The site on this avirulence protein from Pseudomonadota poses a mixed chemical problem: a binder must accommodate many lysines and arginines, scattered acidic groups, and loops that present aromatic rings, prolines and backbone.

The target sequence is MAGSPEHYAAHATEHTRFTQTENVPAAPASGEDAPGTSRSAPPLRAEFLNLPPRAGKKAQALSEALERPNINPELAHYAQRVLATVTHSQPTREISNLDAKNLAILVRTYNAKYPGLNLGYAKSPAEFRATLAATHEPSWRSISILDSKGSHRIAIDVRTHDDGRKSLLVMETAQALKRGKNNEPLILNGYQEFISDLNDEFGDSASMAIIDVAAQKSKIGCQQFCLDFTLHAFHKSNFFDDLHQRLHDYGQCFADGDRAEHINGMEYIQGVEILPAIFYKHAESRASIDRVLEKQPDIAGTDVSTNRYGAAETLHERVRAFGIKRDARPYSMSIEASRIRKIREAIESDPGP

The starting design, a 94-residue minibinder, is MSRFLRNLLELFTLTPSNRLFIEVLGEREDAYRRENGGFSFLYYLADNPEEGRRAVREVQREVLARGGDLSPEEADEVFAFILEKLDDDDDIDD

Backbone model:
């Protein structure tokens, strides 16, 4: 019965009203005859109106979070620059550099949010190998630089097994392995040295496979995909535990040529053949989603996003909701919207200066 | 019916006719999901406003046929409320 009814128009008197009940079983009753009263958000600022509506709402929420007092100045600068550039049609190197500068804050934010995440980062392949040698945690993950002379990042999921040996699942945001015109293997620059140096230092005490996720199409912004992949791997730990156990026991996750290819002693796994749907939540194109669903048609109805009311969406529904044009080509800005949410969450969890 | 529509029935105080509207919509949602590989009927209707308007009228007529009391305007308001909550962008999945 009667909550606090909201009344919109005197001339529309008997309209249905919706009152949200508190989740308190013994709370005094809130019946209602109220117009839908909790639906209004402030109007979007003009600069966000050209975005997909849900991306605009995320940008607005971050803009509002910046109004709180005592925000860490580096984090505020990061947020302000992201908001200033979100309407551009292209990813920018400026934002990618700011992603890197603020990686420590984001890592801290999500380690606090998810106990047991054990997320780290490495500024060079050598730093990653030093951490790998020193760390005996059963399950951890890292966002690492692939090549010390470059800026490309990879996500690495790690297990330390009971016998002290380690297994590594590298998640490449694009493709580490491609085929040239003559069907020759082409390995993304940096992987040959990364693999060689790892093998030289660890030998049989570490085993590794590379998962080509192929969710990223743009040439810039790999770090945000890496952050998402480490979070997804953590939440899909049962699936990843199985892959790690196979890698530990057999030196490879898959024996067949459809799910993986073996080139020069390294396994390159086709992510579209095996990964849970959530790894493609932020795929940058509908074509990438279509390829996944061609290989895994049974996940077409799988939910990859849920709101607080339980409204859920599939890969196709998400890519449509965040659709934009870049140089007359369709893209999804779902990953950019995810960056905006993550910066807002970092602001909200950071105690300030 | 979806977890979303069940949650709306549980979280909000609704008139009997509004509850019946949501229940009938949920039956159509189940049929759509079976025929379309598990895809969301509600997102389809949100993306296709003419289909949304048609579906609202069909659901409203079924509510009346089942003895409910729901005007076309009230049906539009219930559907707008549903779409507002569907479009809530508190995306919580990592």
């Amino acid at each position: 019965m009667a909550g606090s009814p909201e009344h919109y128009a005197a001339h529309a008197t008997e309209h249905t009203r919706f009152t949200q009940t508190e989740n308190v079983p013994a709370a005094p009753a809130s019946g209602e005859d109220a117009p839908g009263t909790s639906r209004s958000a402030p109007p979007l600022r003009a600069e966000f109106l050209n975005l997909p509506p849900r991306a605009g709402k995320k940008a607005q929420a971050l803009s509002e979070a910046l109004e709180r007092p005592n925000i860490n100045p580096e984090l505020a600068h990061y947020a302000q620059r992201v908001l200033a550039t979100v309407t551009h049609s292209q990813p920018t190197r400026e934002i990618s550099n700011l992603d890197a500068k603020n990686l420590a804050i984001l890592v801290r934010t999500y380690n606090a949010k998810y106990p047991g995440l054990n997320l780290g980062y490495a500024k060079s392949p050598a730093e990653f190998r030093a951490t790998l040698a020193a760390t005996h945690e059963p399950s951890w993950r890292s966002i690492s630089i692939l090549d010390s002379k470059g800026s490309h990042r990879i996500a690495i999921d790690v297990r330390t097994h009971d016998d002290g040996r380690k297994s590594l699942l590298v998640m490449e945001t694009a493709q580490a392995l491609k085929r040239g015109k003559n069907n020759e293997p082409l390995i993304l620059n940096g992987y040959q040295e990364f693999i060689s140096d790892l093998n030289d230092e660890f030998g049989d005490s570490a085993s590794m496979a590379i998962i080509d996720v192929a969710a990223q199409k743009s040439k810039i912004g790999c770090q945000q995909f890496c952050l998402d992949f480490t979070l997804h791997a953590f939440h899909k730990s049962n699936f990843f535990d199985d892959l790690h156990q196979r890698l530990h026991d057999y030196g490879q996750c898959f024996a067949d040529g459809d799910r993986a290819e073996h080139i020069n002693g390294m396994e390159y796994i086709q992510g579209v053949e095996i990964l849970p749907a959530i790894f493609y939540k932020h795929a940058e194109s509908r074509a990438s989603i279509d390829r996944v669903l061609e290989k895994q048609p049974d996940i077409a109805g799988t939910d990859v996003s849920t709101n607080r009311y339980g409204a859920a969406e599939t890969l196709h529904e998400r890519v449509r909701a965040f659709g934009i044009k870049r140089d007359a080509r369709p893209y999804s800005m779902s990953i950019e919207a995810s960056r905006i949410r993550k910066i807002r969450e970092a602001i909200e969890s950071d105690p300030g200066p | 019916m979806s977890r979303f529509l069940r949650n709306l029935l549980e979280l909000f105080t609704l008139t009997p006719s509004n509850r019946l509207f949501i229940e009938v919509l949920g039956e159509r949602e189940d049929a759509y999901r079976r025929e379309n590989g598990g895809f969301s009927f509600l997102y389809y209707l949100a993306d296709n406003p003419e289909e949304g308007r048609r579906a609202v009228r069909e659901v409203q007529r079924e509510v009346l046929a089942r003895g409910g009391d729901l005007s076309p305007e009230e049906a539009d308001e219930v559907f707008a409320f549903i779409l507002e909550k569907l479009d809530d962008d508190d995306d919580i999945d990592d």

Its first and fifth helices meet target Y309, and its acidic tail lies among basic target residues. All structures and binding outcomes here come from computation, not measurement.

Step 1 makes D88Y in the tail, where the aspartate forms a salt bridge with target R308 and rests against Y309. For this change, the predicted binding verdict is favorable. The tyrosine lies against both residues, the pose shifts, and binder D90 takes over the salt bridge. The ring probably offers more packing surface while a neighbor supplies the charge. D88Y enters the working design.

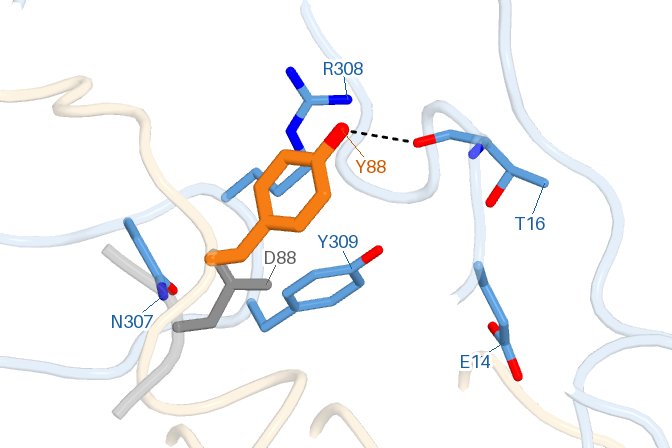
D88Y is shown with the old side chain gray, the new one orange, and target residues including R308 and Y309 blue. Dashes in these pictures mark polar contacts in a single prediction; the description keeps to bonds found in a majority of the models.

Step 2 tries D94V at the terminal aspartate, which now only grazes target Y114. With D94V in place, predicted binding is weaker than for the working design. Valine merely brushes target H235. Losing negative charge near a basic surface may matter, but these sparse contacts do not settle it.

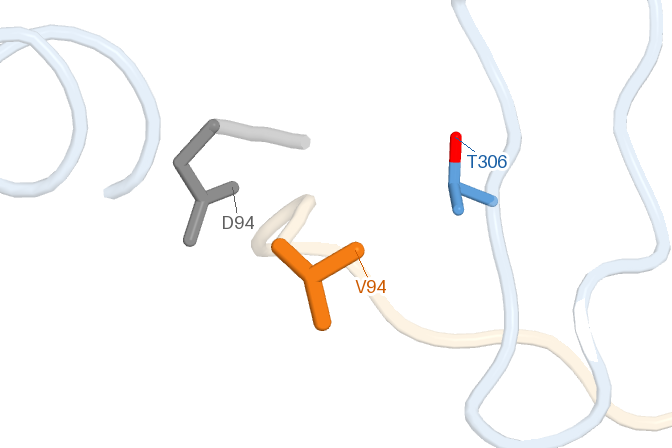
D94V is shown with target T306, the old binder overlaid on the new pose.

Step 3 combines L14P/R53H/L86E/D89M. Binder L14 touches target P35, R53 has no steady partner, the L86 backbone bonds to target N307, and D89 pairs with target K58. This variant is predicted to bind far less strongly than the working design. In a shifted pose, proline loses contact, glutamate meets target A311, and methionine scarcely reaches K58. Any of the lost interactions could contribute.

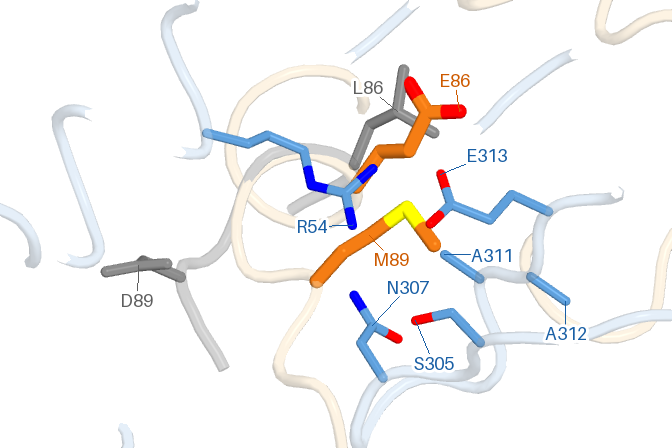
D89M and L86E are shown with target R54, N307 and A311, the old binder overlaid on the new pose.

Step 4 introduces F39N/Y43R/V56A/F81W. Binder F39 touches target E317, Y43 touches target R54, A312 and E313, and F81 touches target P35; V56 has no steady contact. The computed verdict is favorable, and all four changes are kept. The pose shifts, and tryptophan covers target A34 and P35 while hydrogen bonding to D33. Arginine lies along target E313 and E317 and bonds to the A312 backbone, despite nearby R54; asparagine only skims E317. An indole NH and a positive charge plausibly suit these acidic neighbors, but neither is tested alone.

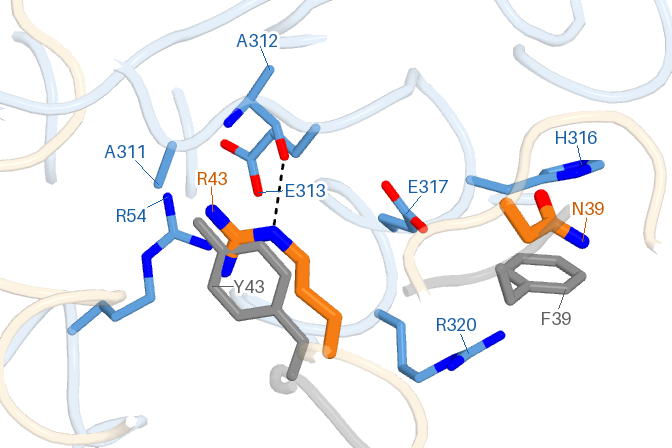
Y43R and F39N are shown with target R54, E313 and E317.

Step 5 makes S2Y/T13P/D93L. Binder S2 has no steady partner, T13 grazes target A34, and D93 touches target S305 and hydrogen bonds to T306, K281 and R341. With these changes, modelled binding is stronger, and they join the working design. Leucine nestles against target F18 and D303 through T306, keeping the backbone bond to K281. Tyrosine only brushes target G310 through A312, and proline makes no lasting contact. Leucine packing is the likeliest explanation, though it is not isolated.

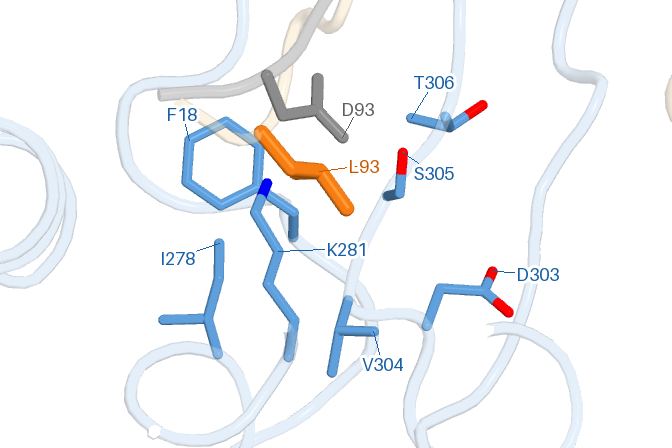
D93L is shown with target F18, K281 and D303 through T306.

Step 6 tests N7F/N18I/K85L. Binder N7 bonds to the target Y309 backbone, N18 touches target P35, and K85 pairs with target D33 while contacting N307 and Y309. The variant is expected to bind far less strongly than the working design. The pose shifts; the replacements still touch target Y309 or P35, but the side-chain hydrogen bond and salt bridge disappear. Nonpolar contact apparently cannot replace them.

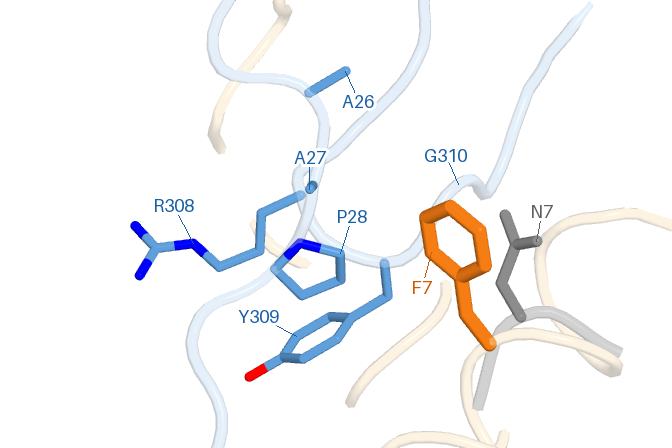
N7F is shown with target P28, Y309 and G310.

Step 7 applies Y88E to the tyrosine lying against target R308 and Y309. Here the predicted verdict is unfavorable. Glutamate retains the Y309 contact and a backbone bond to target N307, but leaves R308 and sits near D33. Lost ring packing and charge repulsion may both contribute.

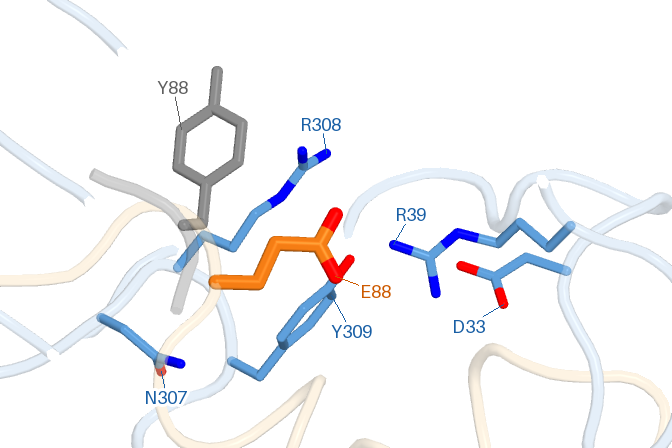
Y88E is shown with target D33, R308 and Y309.

Step 8 combines F4I/Y88F/D91Q. Binder F4 covers target Y309 through A311, Y88 meets target R308 and Y309, and D91 pairs with target K281 and bonds to S305 and T306. With this set, computed binding is weaker than for the working design. The binder adopts a different pose, with phenylalanine and glutamine near target Q175 and L188 and isoleucine disengaged. The original residues probably help fix its placement, although their roles cannot be separated.

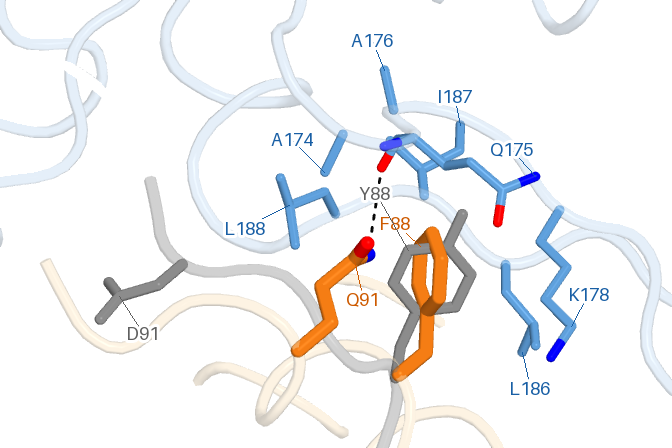
Y88F and D91Q are shown with target Q175 and L188, the old binder overlaid on the new pose.

Step 9 makes E77N, where glutamate rests on target G36. The variant is predicted to bind about as strongly as the working design, which stays unchanged. Asparagine makes the same contact, suggesting that charge matters little here.

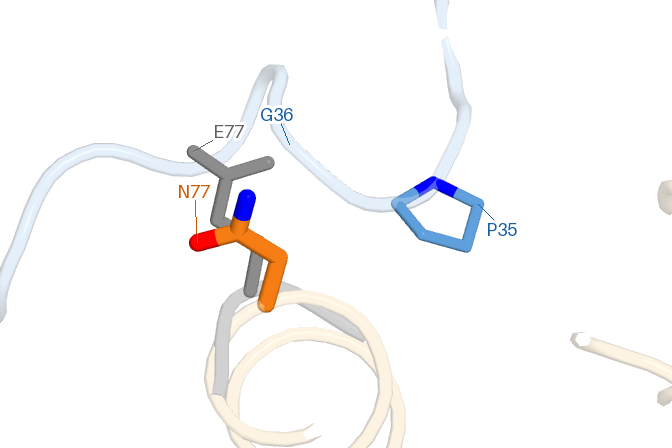
E77N is shown with target P35 and G36.

Step 10 tries R43F/A56L/K85A. Binder R43 now lies against target R54, A56 has no steady partner, and K85 pairs with target D33. The modelled verdict is strongly unfavorable. Phenylalanine meets target E313 and E317, leucine stays disengaged, and alanine keeps the contacts with target N307 and Y309 but loses the salt bridge. That loss, shared with step 6, is a plausible cause.

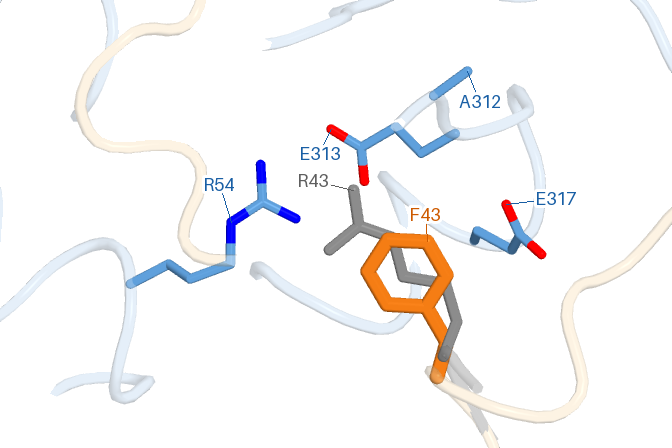
R43F is shown with target R54, E313 and E317, the old binder overlaid on the new pose.

Step 11 introduces Y2F/R43F/L93P. Binder Y2 skims target G310 through A312, R43 touches target R54, and L93 sits against target F18 and D303 through T306. With these in place, predicted binding is far weaker than for the working design. The pose shifts: binder F2 still only skims, F43 meets target R54, A312 and E313, and proline moves to target H235. Proline's constrained backbone may disrupt the tail's fit.

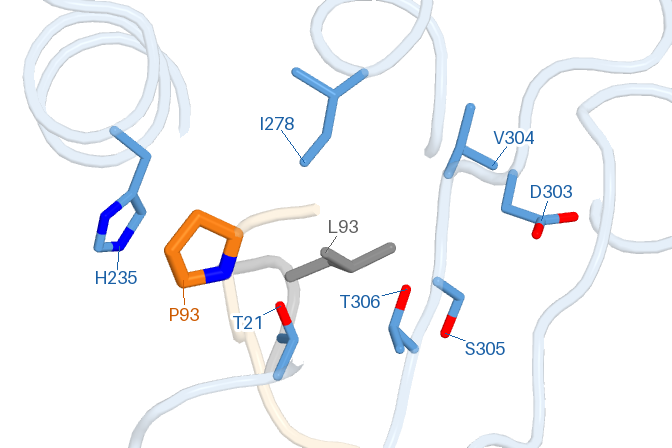
L93P is shown with target H235 and D303 through T306.

Step 12 tests R43Y/E84D/L86A/L93V. Binder R43 and L93 start as above, E84 bonds to target S38, and the L86 backbone bonds to target N307. This variant is computed to bind far less strongly than the working design. In a shifted pose, tyrosine meets target R54, A312 and E313, and aspartate pairs with target K57, but alanine and valine make only glancing contacts. The smaller side chains probably loosen the fit.

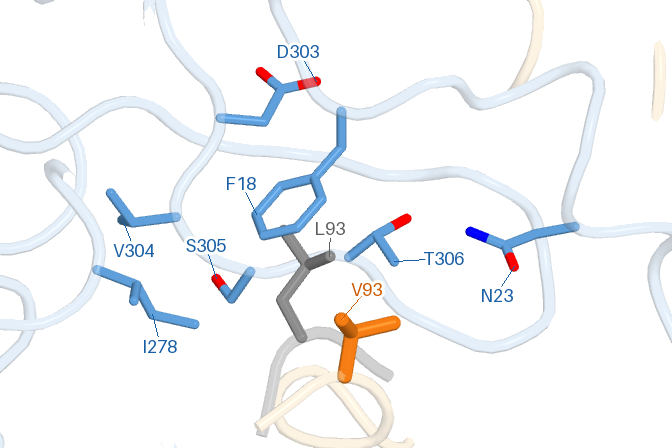
L93V is shown with target F18, I278 and V304 through T306.

Step 13 makes E84L/D89Y/L93I/D94N. Besides the contacts of binder E84 and L93, this involves the salt bridges of D89 with target K58 and R344, and of D94 with target K113 and R341. The predicted verdict is strongly unfavorable. No reliable pose emerges, so new contacts cannot be assigned. Removing three acidic side chains may weaken attraction to the basic site.

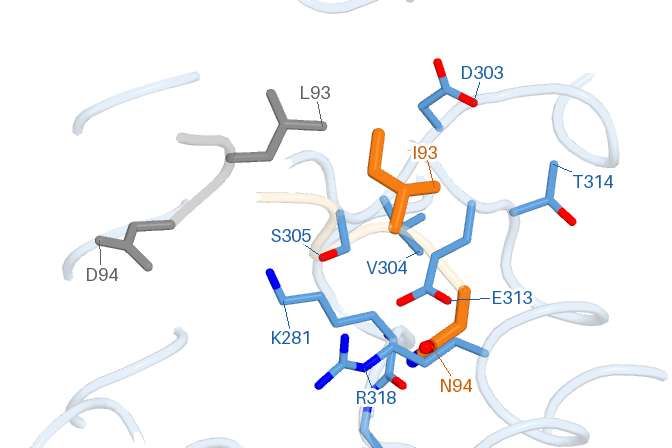
D94N and L93I are shown with target K281, V304 and S305, the variant overlaid on the earlier design's pose.

Step 14 combines R28Y/E84D/Y88E. Binder R28 has no steady partner, E84 bonds to target S38, and Y88 lies against target R308 and Y309. With these changes, expected binding is weaker than for the working design. The new tyrosine stays disengaged, while aspartate pairs with target K57 and glutamate with R308. These salt bridges apparently do not repay the lost ring.

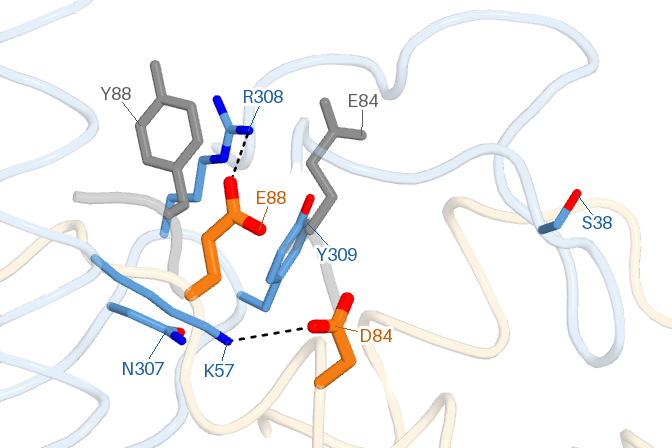
Y88E and E84D are shown with target S38, K57, R308 and Y309.

Step 15 tries Y44F/A46L/Y88D/L93V. Binder Y44 lacks steady contact, A46 grazes target K57, and Y88 and L93 pack as before. The variant is modelled to bind less strongly than the working design. Neither F44 nor L46 engages the target; aspartate pairs with target R308, and valine keeps S305 and T306 but misses F18, D303 and V304. Reduced tail packing is the likely cost.

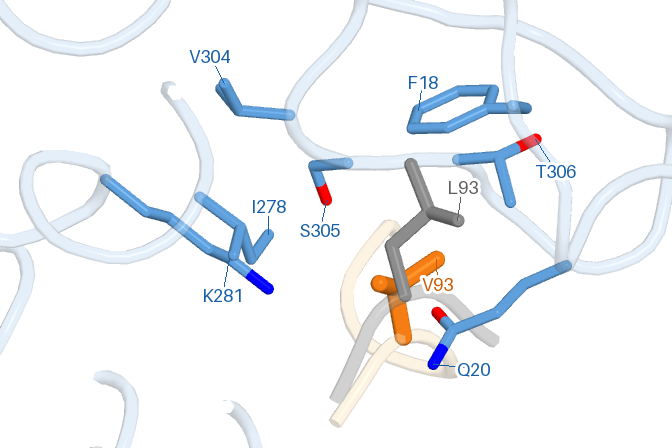
L93V is shown with target F18, K281, S305 and T306.

Step 16 introduces F4L/E77L/Y88D. Binder F4 covers target Y309 through A311, E77 touches target G36, and Y88 meets target R308 and Y309. The computed verdict is unfavorable. Both leucines keep similar partners, and aspartate again pairs with R308. Since this reverses step 1, losing the tyrosine is a plausible cause.

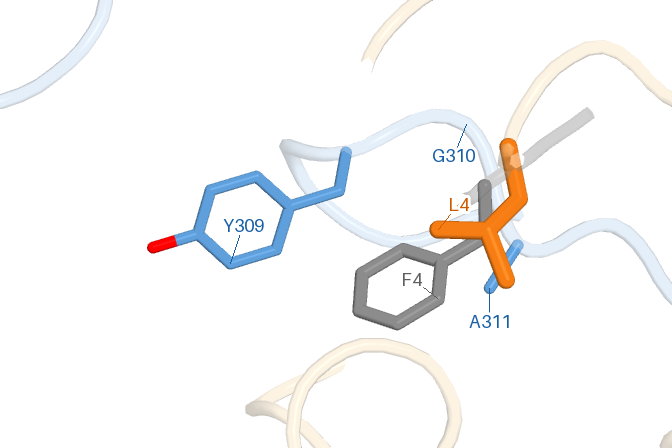
F4L is shown with target Y309, G310 and A311.

The best design is the one from step 5, carrying S2Y/T13P/F39N/Y43R/V56A/F81W/D88Y/D93L. It has a confidently modelled interface and is predicted to bind far better than the start.

Its sequence is MYRFLRNLLELFPLTPSNRLFIEVLGEREDAYRRENGGNSFLRYLADNPEEGRRAAREVQREVLARGGDLSPEEADEVFAWILEKLDYDDDILD

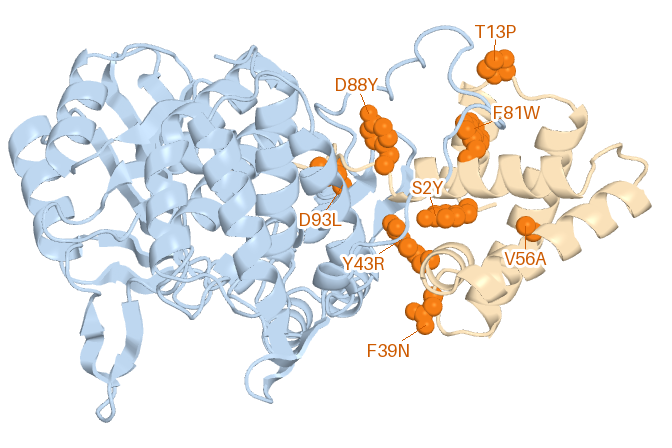
The final complex is shown with the target pale blue, the binder pale orange, and side chains that differ from the start as orange spheres.

The predictions favor an acidic tail interrupted by bulky packing residues. Binder D87, D89, D90, D91 and D94 pair with target lysines and arginines. Position 88 favors tyrosine over either acid against target R308 and Y309, a preference supported by single changes, and position 94 likewise favors aspartate over valine. Position 77 tolerates losing its charge.

Combined changes suggest, less directly, leucine at binder position 93 against target F18 and D303 through T306, tryptophan at 81 and lysine at 85 beside target D33, and arginine at 43. Binder F4 and N7 supply a ring and a hydrogen bond at target Y309. The predictions disfavor designs that strip charge from the tail, place proline or valine at 93, or trade the polar contacts at 7 and 85 for nonpolar side chains.